# Reading a minibinder interface, one mutation at a time

The target is a PaaI family thioesterase from a Euryarchaeota archaeon: MASPPGPLALENDPRNPCIGCGPDHPTGLRLAFRREGDIVTTTFVASGRFQGWPERLHSGILYLAMLETANWTVYGLRGRVGVPVRTGALDAKRWIATGETLVLRGRLTSSAVDSAKAEIEAADEQGNVVAMLERDYEFLGRDAFLKRMGYETVPAALADALPE

The starting design is an 85-residue helical minibinder: SKGALRYLLRTDPKLRYYRATNRLDAVIKKLARGEGTDDDVRRSRKAIRTALEFAPYVSDDERRDLRELIRKFRRLAREYRRSKQ

This is the structural model for those sequences.
């Protein structure tokens, strides 16, 4: 078996209601992710609609984008939805101006049968790292996942992503 | 979502490994609850073969996890068979 040679778009369910990655979300970030080897990436434009301080990206929006990247890193590299069990602080190194484009990259720093740890970098177009985030995950069986989330049945948007 | 991930599940050795170990772990949990079936045991043997085939592509720590899963499965499969006698 051979790995694919280049980046692959990780397709999403258009019904996904997520504010971070929902493809048809009316006001969300609509992040779309690609996998290349052991790295998951997305491009995020710091649109003026996401500003906090004038002409600056709200840091909560940057955090949202990086949390979403962590989720997709685990999903794209492990083939399972991970349940976050620890979320690190956002290590933001500078303010992001509205209109800037960031590349968010995620990798696993740990992988075991029932757990994974992800590290996310946000970099500007010059390649300078402007923020870092760590997140730890556990993998639950379907029934345990449903109980944790309070779902009675698997939501349609997650049908392909949840384990048996 | 469906296109790329399904392609990777067929072609990416690490994802083939993880799919197999996920299936094995799921059956181990069923057996531990006393809810296993003959079909579950048979499917776990297939999952073990697949995981062993793709084990060279994952880390030493992950291969150690697999050995522990196999040991746990063997114990629970024996207990399952004794409970049916």
């Amino acid at each position: 078996m051979a790995s694919p040679p280049g980046p692959l778009a990780l397709e999403n369910d258009p019904r996904n209601p997520c504010i971070g990655c929902g493809p048809d979300h009316p006001t969300g970030l609509r992040l779309a992710f690609r996998r290349e080897g052991d790295i998951v990436t997305t491009t995020f434009v710091a649109s003026g609609r996401f500003q906090g301080w004038p002409e600056r990206l709200h840091s909560g929006i940057l955090y949202l984008a990086m949390l979403e990247t962590a989720n997709w890193t685990v999903y794209g590299l492990r083939g399972r939805v991970g349940v976050p069990v620890r979320t690190g602080a956002l290590d933001a190194k500078r303010w992001i101006a509205t209109g800037e484009t960031l590349v968010l990259r995620g990798r696993l720093t740990s992988s075991a049968v029932d757990s994974a740890k992800a590290e996310i970098e946000a970099a500007d177009e010059q390649g300078n790292v402007v923020a870092m985030l760590e997140r730890d995950y556990e993998f639950l069986g379907r029934d345990a996942f449903l109980k944790r989330m309070g779902y009675e049945t698997v939501p349609a948007a997650l049908a392909d992503a949840l384990p048996e | 979502s469906k296109g790329a991930l399904r392609y990777l599940l067929r072609t990416d050795p690490k994802l083939r490994y993880y799919r197999a170990t996920n299936r094995l772990d799921a059956v181990i949990k069923k057996l531990a609850r006393g809810e296993g079936t003959d079909d579950d045991v048979r499917r776990s043997r297939k999952a073990i073969r697949t995981a062993l085939e793709f084990a060279p592509y994952v880390s030493d720590d992950e291969r150690r996890d697999l050995r522990e899963l196999i040991r746990k499965f063997r114990r629970l499969a024996r207990e399952y068979r004794r409970s049916k006698q």

The site mixes charged and nonpolar patches. The binder's N-terminal loop and helix 1 meet target L8, E11, Y75 and D160. The next loop and helix 2 face target R35, D38, R78 and R80, helix 3 touches target M1, and helix 4 lies against target S111 and V113.

None of these binders has been made or tested, so all structures and binding effects are predictions. Each round compares one mutation with the baseline, the best design so far.

## 1. Position 83

Problem: What does S to R at position 83, near the end of helix 4, do?

Solution: Predicted binding is about the same, and the starting design remains the baseline. Neither side chain makes a lasting contact with the target, so the added charge has no evident partner.

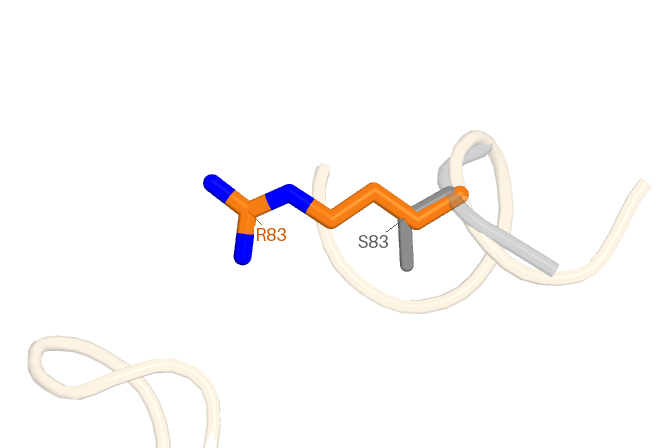
S to R at position 83, with the old binder laid onto the new pose, the old side chain gray and the new one orange; target residues, blue in close-ups, are too distant to appear. The close-ups each come from a single predicted structure, whose polar contacts are dashed; only those that persist from model to model count as bonds in the text.

## 2. Position 10

Problem: In helix 1, R to K at position 10 swaps one positive side chain for another. Does the choice matter?

Solution: The calculation has no real preference, so R10 stays. Neither residue steadily engages the target.

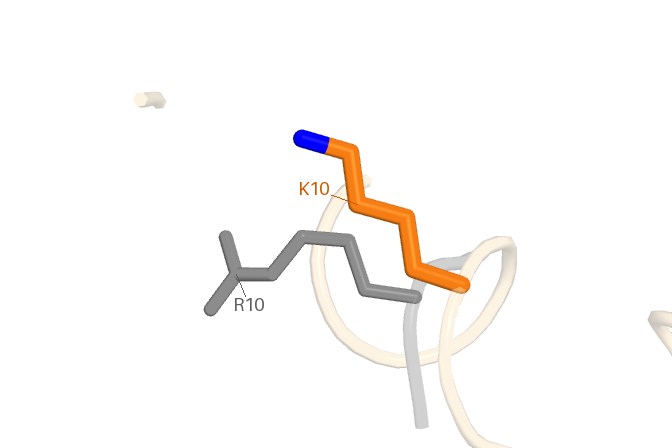
R to K at position 10, with no target residue near enough to draw.

## 3. Position 69

Problem: How does helix 4 respond to L to K at position 69?

Solution: The mutation is predicted to destabilize the complex severely, and L69 is kept. Leucine rests against target V113, whereas the lysine variant has no reliably modelled binding position. A charged group probably makes a poor neighbor for this nonpolar valine.

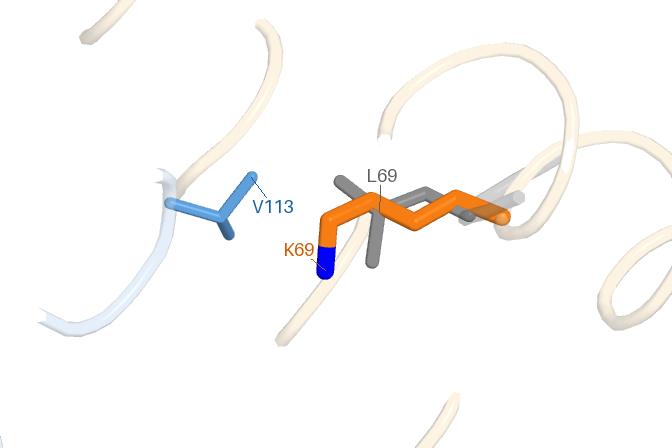
L to K at position 69, beside target V113.

## 4. Position 25

Problem: D to N at position 25 turns an acid in helix 2 into an amide. What follows?

Solution: This is expected to enhance affinity, and N25 enters the baseline. Aspartate has no stable target contact, while asparagine leans on target V113 and hydrogen-bonds to target D114. Removing the negative charge likely relieves repulsion from D114.

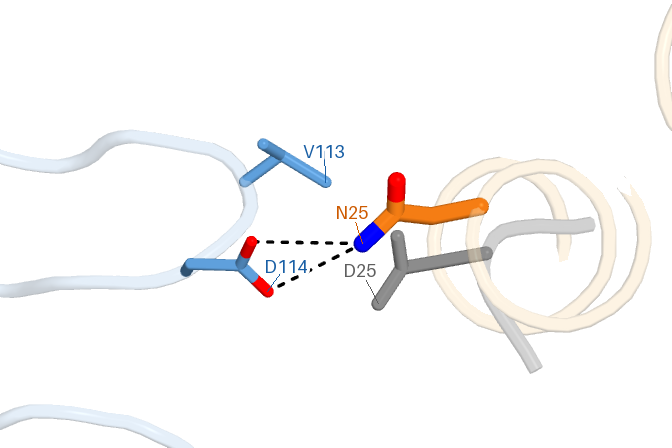
D to N at position 25, with target V113 and D114.

## 5. Position 65

Problem: What comes of D to E at position 65, which lengthens an acid in helix 4?

Solution: The calculation favors it, so E65 is carried forward. Although D65 hydrogen-bonds to target V113 in the starting model, in the current baseline it only grazes target S111, A112 and V113. Glutamate settles against A112 and V113 and hydrogen-bonds to the V113 backbone. Its extra methylene seems to supply useful reach.

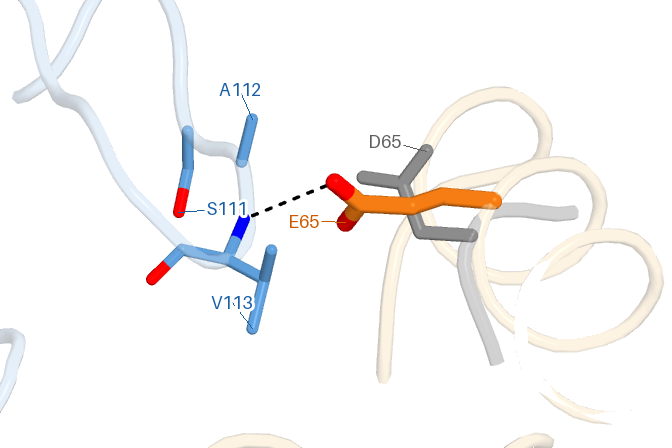
D to E at position 65, with target S111, A112 and V113.

## 6. Position 65

Problem: How does an aromatic ring fare here, with E to Y at position 65?

Solution: Tyrosine is strongly disfavored by the calculation, and E65 stays. Glutamate's fit against target A112 and V113 gives way to a complex that cannot be modelled with confidence. The ring may be too bulky to reproduce glutamate's backbone hydrogen bond.

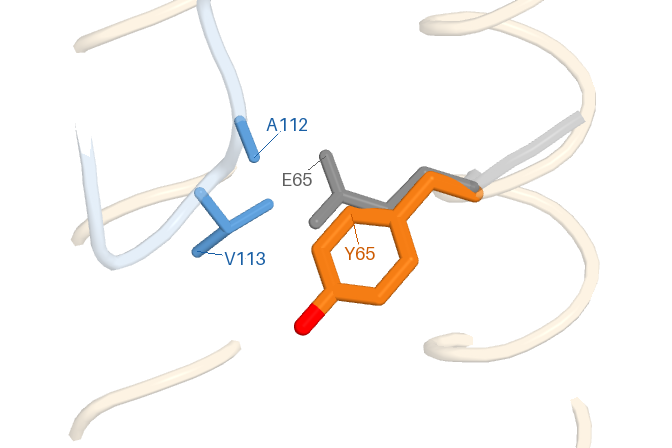
E to Y at position 65, with target A112 and V113.

## 7. Position 12

Problem: What is the effect of D to Y at position 12, in the loop after helix 1?

Solution: It is predicted to diminish binding greatly, so the baseline keeps D12. Aspartate forms a salt bridge with target R35, and with tyrosine the binder's placement becomes uncertain. Either the lost charge or the added bulk could be responsible.

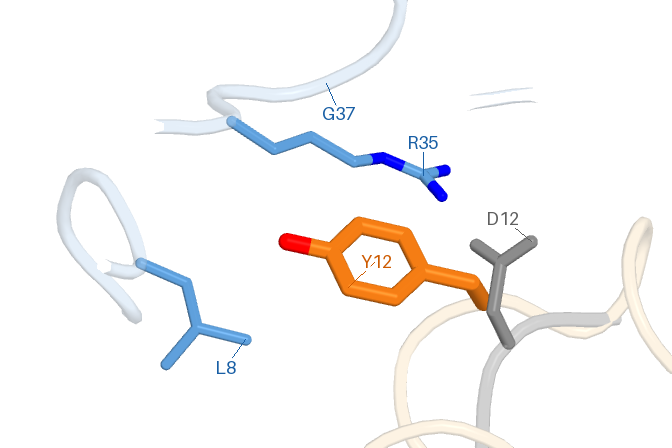
D to Y at position 12, overlaid on the earlier design's pose, with target L8, R35 and G37.

## 8. Position 4

Problem: A to S at position 4 adds a hydroxyl to the N-terminal loop. How does the complex respond?

Solution: Serine is predicted to stabilize the complex and joins the baseline. Alanine touches target L8 and L10, while serine lies against target E11. Binder S1 gains a hydrogen bond to E11, binder G3 pairs with E11 backbone to backbone, and binder L5 meets target D160. The more polar residue appears to help the whole segment settle differently.

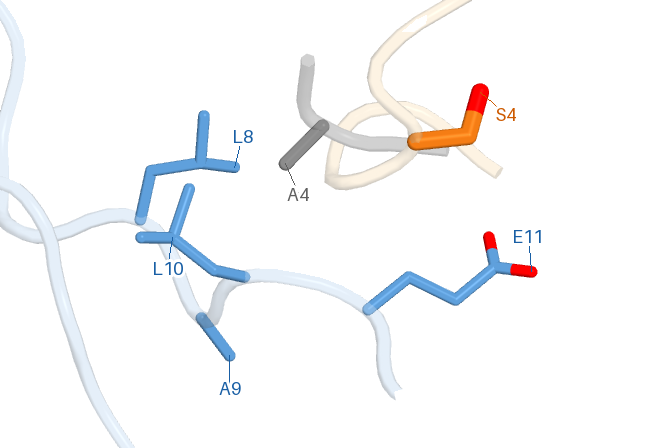
A to S at position 4, with target L8, A9, L10 and E11.

## 9. Position 12

Problem: What happens with a small side chain in the loop after helix 1, through D to A at position 12?

Solution: Alanine is expected to reduce affinity sharply, and D12 remains. The salt bridge to target R35 dwindles to a glancing touch. Binder L5 also loses target D160 and A161, and binder R6 loses its salt bridge to D160. Since small and large replacements both fare badly, the missing charge is the likeliest cause.

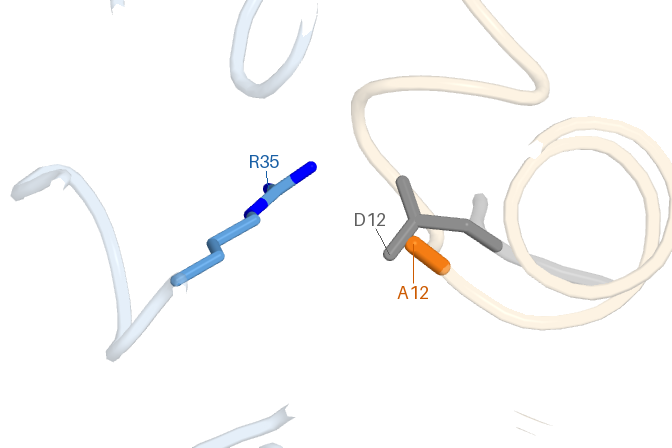
D to A at position 12, with target R35.

## 10. Position 15

Problem: L to W at position 15 enlarges a nonpolar residue in helix 2. What does that bring?

Solution: Tryptophan is disfavored by the calculation, leaving L15 in place. Like leucine, it contacts target R78 and G79, and it also touches target G76 and hydrogen-bonds to its backbone. However, binder S4 loses contact with target E11, so the local gain may come at the expense of fit elsewhere.

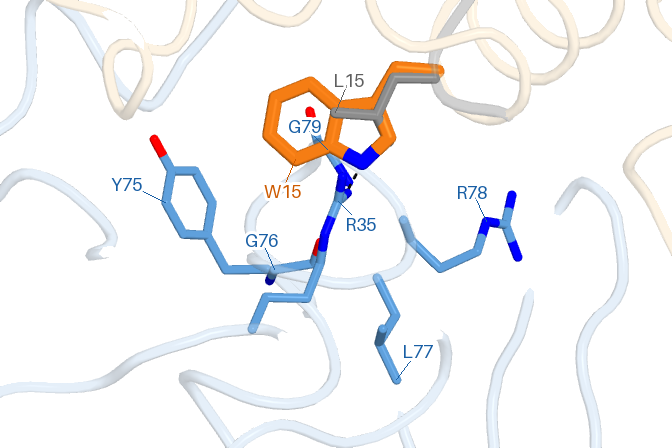
L to W at position 15, with target R35 and Y75 through G79.

## 11. Position 65

Problem: How does a ring without a hydroxyl behave, in E to F at position 65?

Solution: It is predicted to destabilize the complex greatly, so E65 is retained. Phenylalanine still touches target V113 but gives up the backbone hydrogen bond and the contact with target A112. Binder E62 also stops resting against target S111. Both aromatic results suggest that this spot suits a slender hydrogen-bond acceptor.

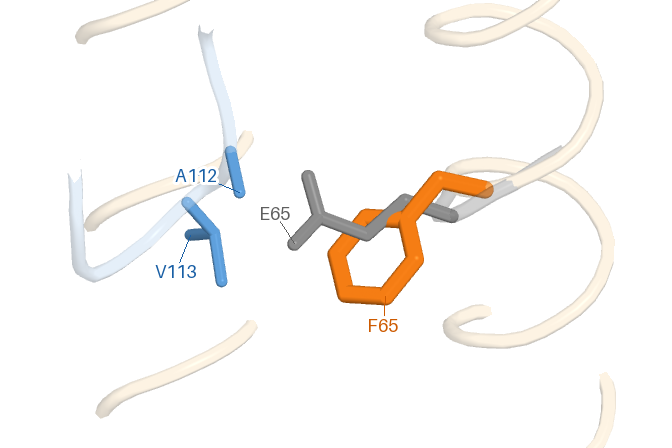
E to F at position 65, with target A112 and V113.

## 12. Position 22

Problem: N to D at position 22 turns an amide in helix 2 into an acid. Which way does the prediction go?

Solution: Aspartate is predicted to boost binding and becomes part of the baseline. Asparagine hydrogen-bonds to target R80, whereas aspartate, still lying against R80, forms salt bridges with it and target R78. Binder R19 also gains hydrogen bonds to the backbones of target G79 and D160, and touches target P163. These gains apparently outweigh the lost packing of binder L15 against target G79 and binder E62 against target S111.

This is the reverse of the swap in round 4. The difference is plausibly the neighbors, since position 22 faces arginines and position 25 faces an aspartate.

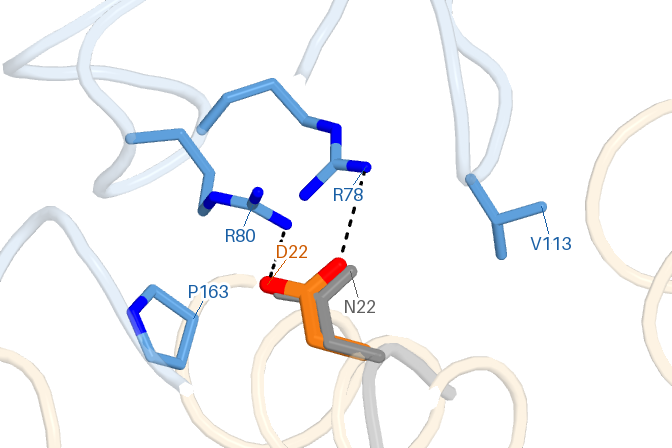
N to D at position 22, with target R78, R80, V113 and P163.

## 13. Position 26

Problem: One turn along helix 2, what does A to N at position 26 do?

Solution: Expected affinity is essentially unchanged, and A26 stays. Alanine brushes target E164, and asparagine hydrogen-bonds to its backbone. A bond to the last residue of the chain may offer little over a bond to water.

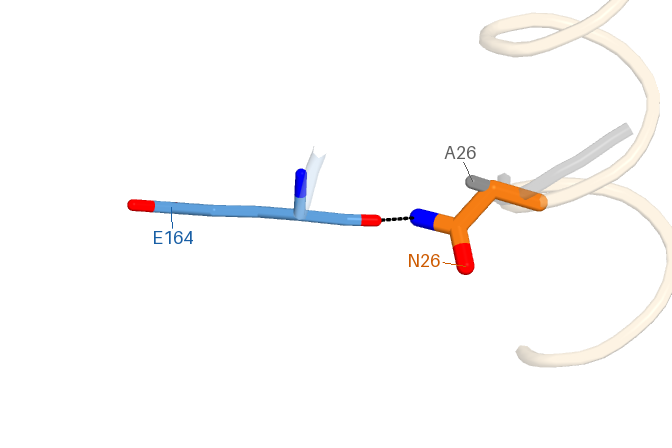
A to N at position 26, with target E164.

## 14. Position 6

Problem: R to V at position 6 puts a short, branched residue in helix 1. What is the result?

Solution: The calculation heavily disfavors valine, so R6 is kept. Arginine lies against target D160 and forms a salt bridge with it, while valine makes no lasting contact. Binder R19 also loses its hold on target G79, D160 and P163, suggesting that R6 helps organize this region.

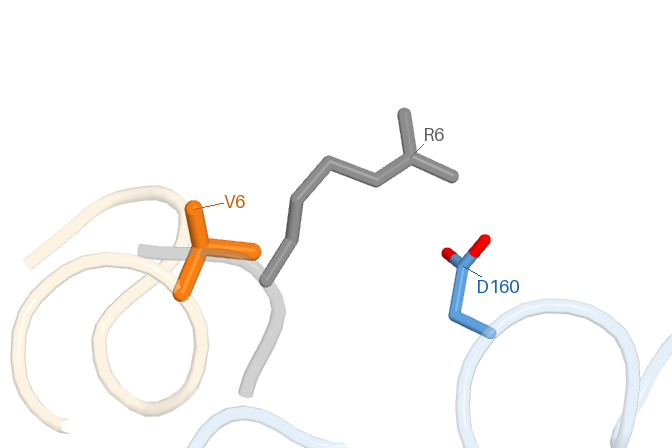
R to V at position 6, with target D160.

## 15. Position 3

Problem: How does the N-terminal loop take G to R at position 3?

Solution: Arginine is predicted to diminish binding, and the baseline keeps G3. Glycine's backbone hydrogen bond with target E11 is replaced by faint contact with target L8, A9 and E11. Binder R19 also loses its bond to target G79. Glycine may permit a backbone shape that arginine adopts less easily.

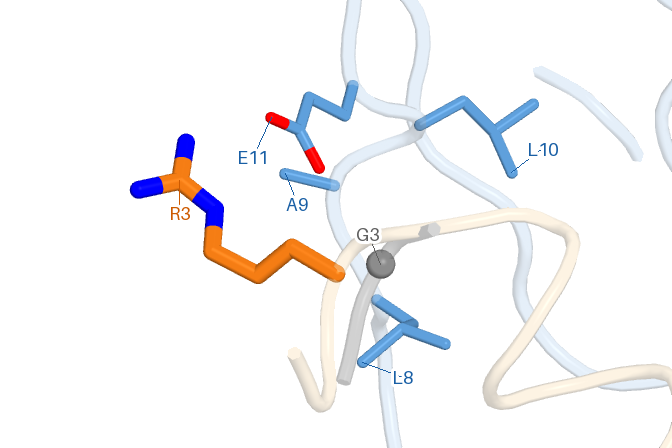
G to R at position 3, with target L8, A9, L10 and E11.

## 16. Position 25

Problem: What does a ring do in helix 2, with N to Y at position 25?

Solution: The complex is predicted to be about as stable as before, so N25 stays. Tyrosine rests against target V113 and D114 but lacks asparagine's hydrogen bond to D114. Binder D22 gains contact with target P163, while binder K29 loses its salt bridge to D114. The changes seem to cancel out.

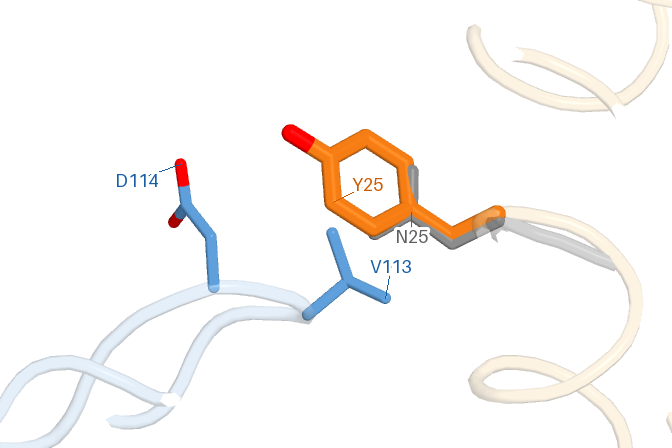
N to Y at position 25, with target V113 and D114.

## What the target wants from a binder

The best design is the baseline from round 12, which the calculation strongly favors over the start: SKGSLRYLLRTDPKLRYYRATDRLNAVIKKLARGEGTDDDVRRSRKAIRTALEFAPYVSDDERRELRELIRKFRRLAREYRRSKQ

It carries A to S at position 4, N to D at position 22, D to N at position 25 and D to E at position 65.

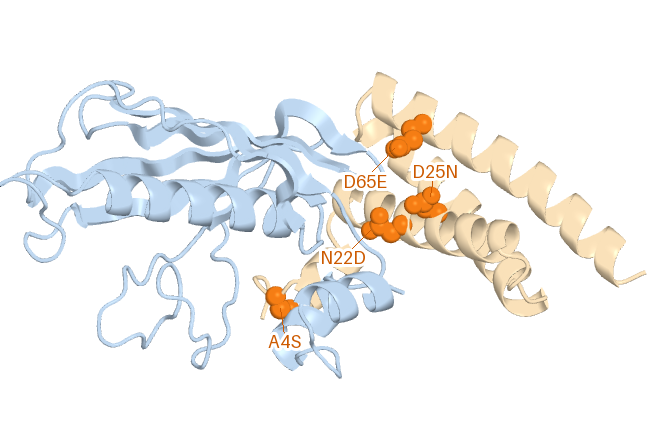
The whole final complex, with the target pale blue, the binder pale orange and the side chains that differ from the start as orange spheres.

The predictions favor matching charges patch by patch: arginine at binder position 6 for target D160, aspartate at 12 for target R35, and aspartate at 22 for target R78 and R80. Beside target D114, they prefer a neutral residue at position 25, either asparagine or tyrosine. Binder K14 and K29 add salt bridges to target D38 and D114, though neither is varied here.

Around target V113, the calculation favors leucine at position 69 and a glutamate at 65 that reaches the target backbone. Near target E11, it prefers glycine at 3 and serine at 4. The mutations tried at 10, 26 and 83 make little predicted difference.

The predictions argue against removing the charge at 6 or 12, placing lysine at 69, or introducing bulky residues at 3, 15 or 65. An added contact is best judged alongside what it displaces elsewhere in the modelled interface.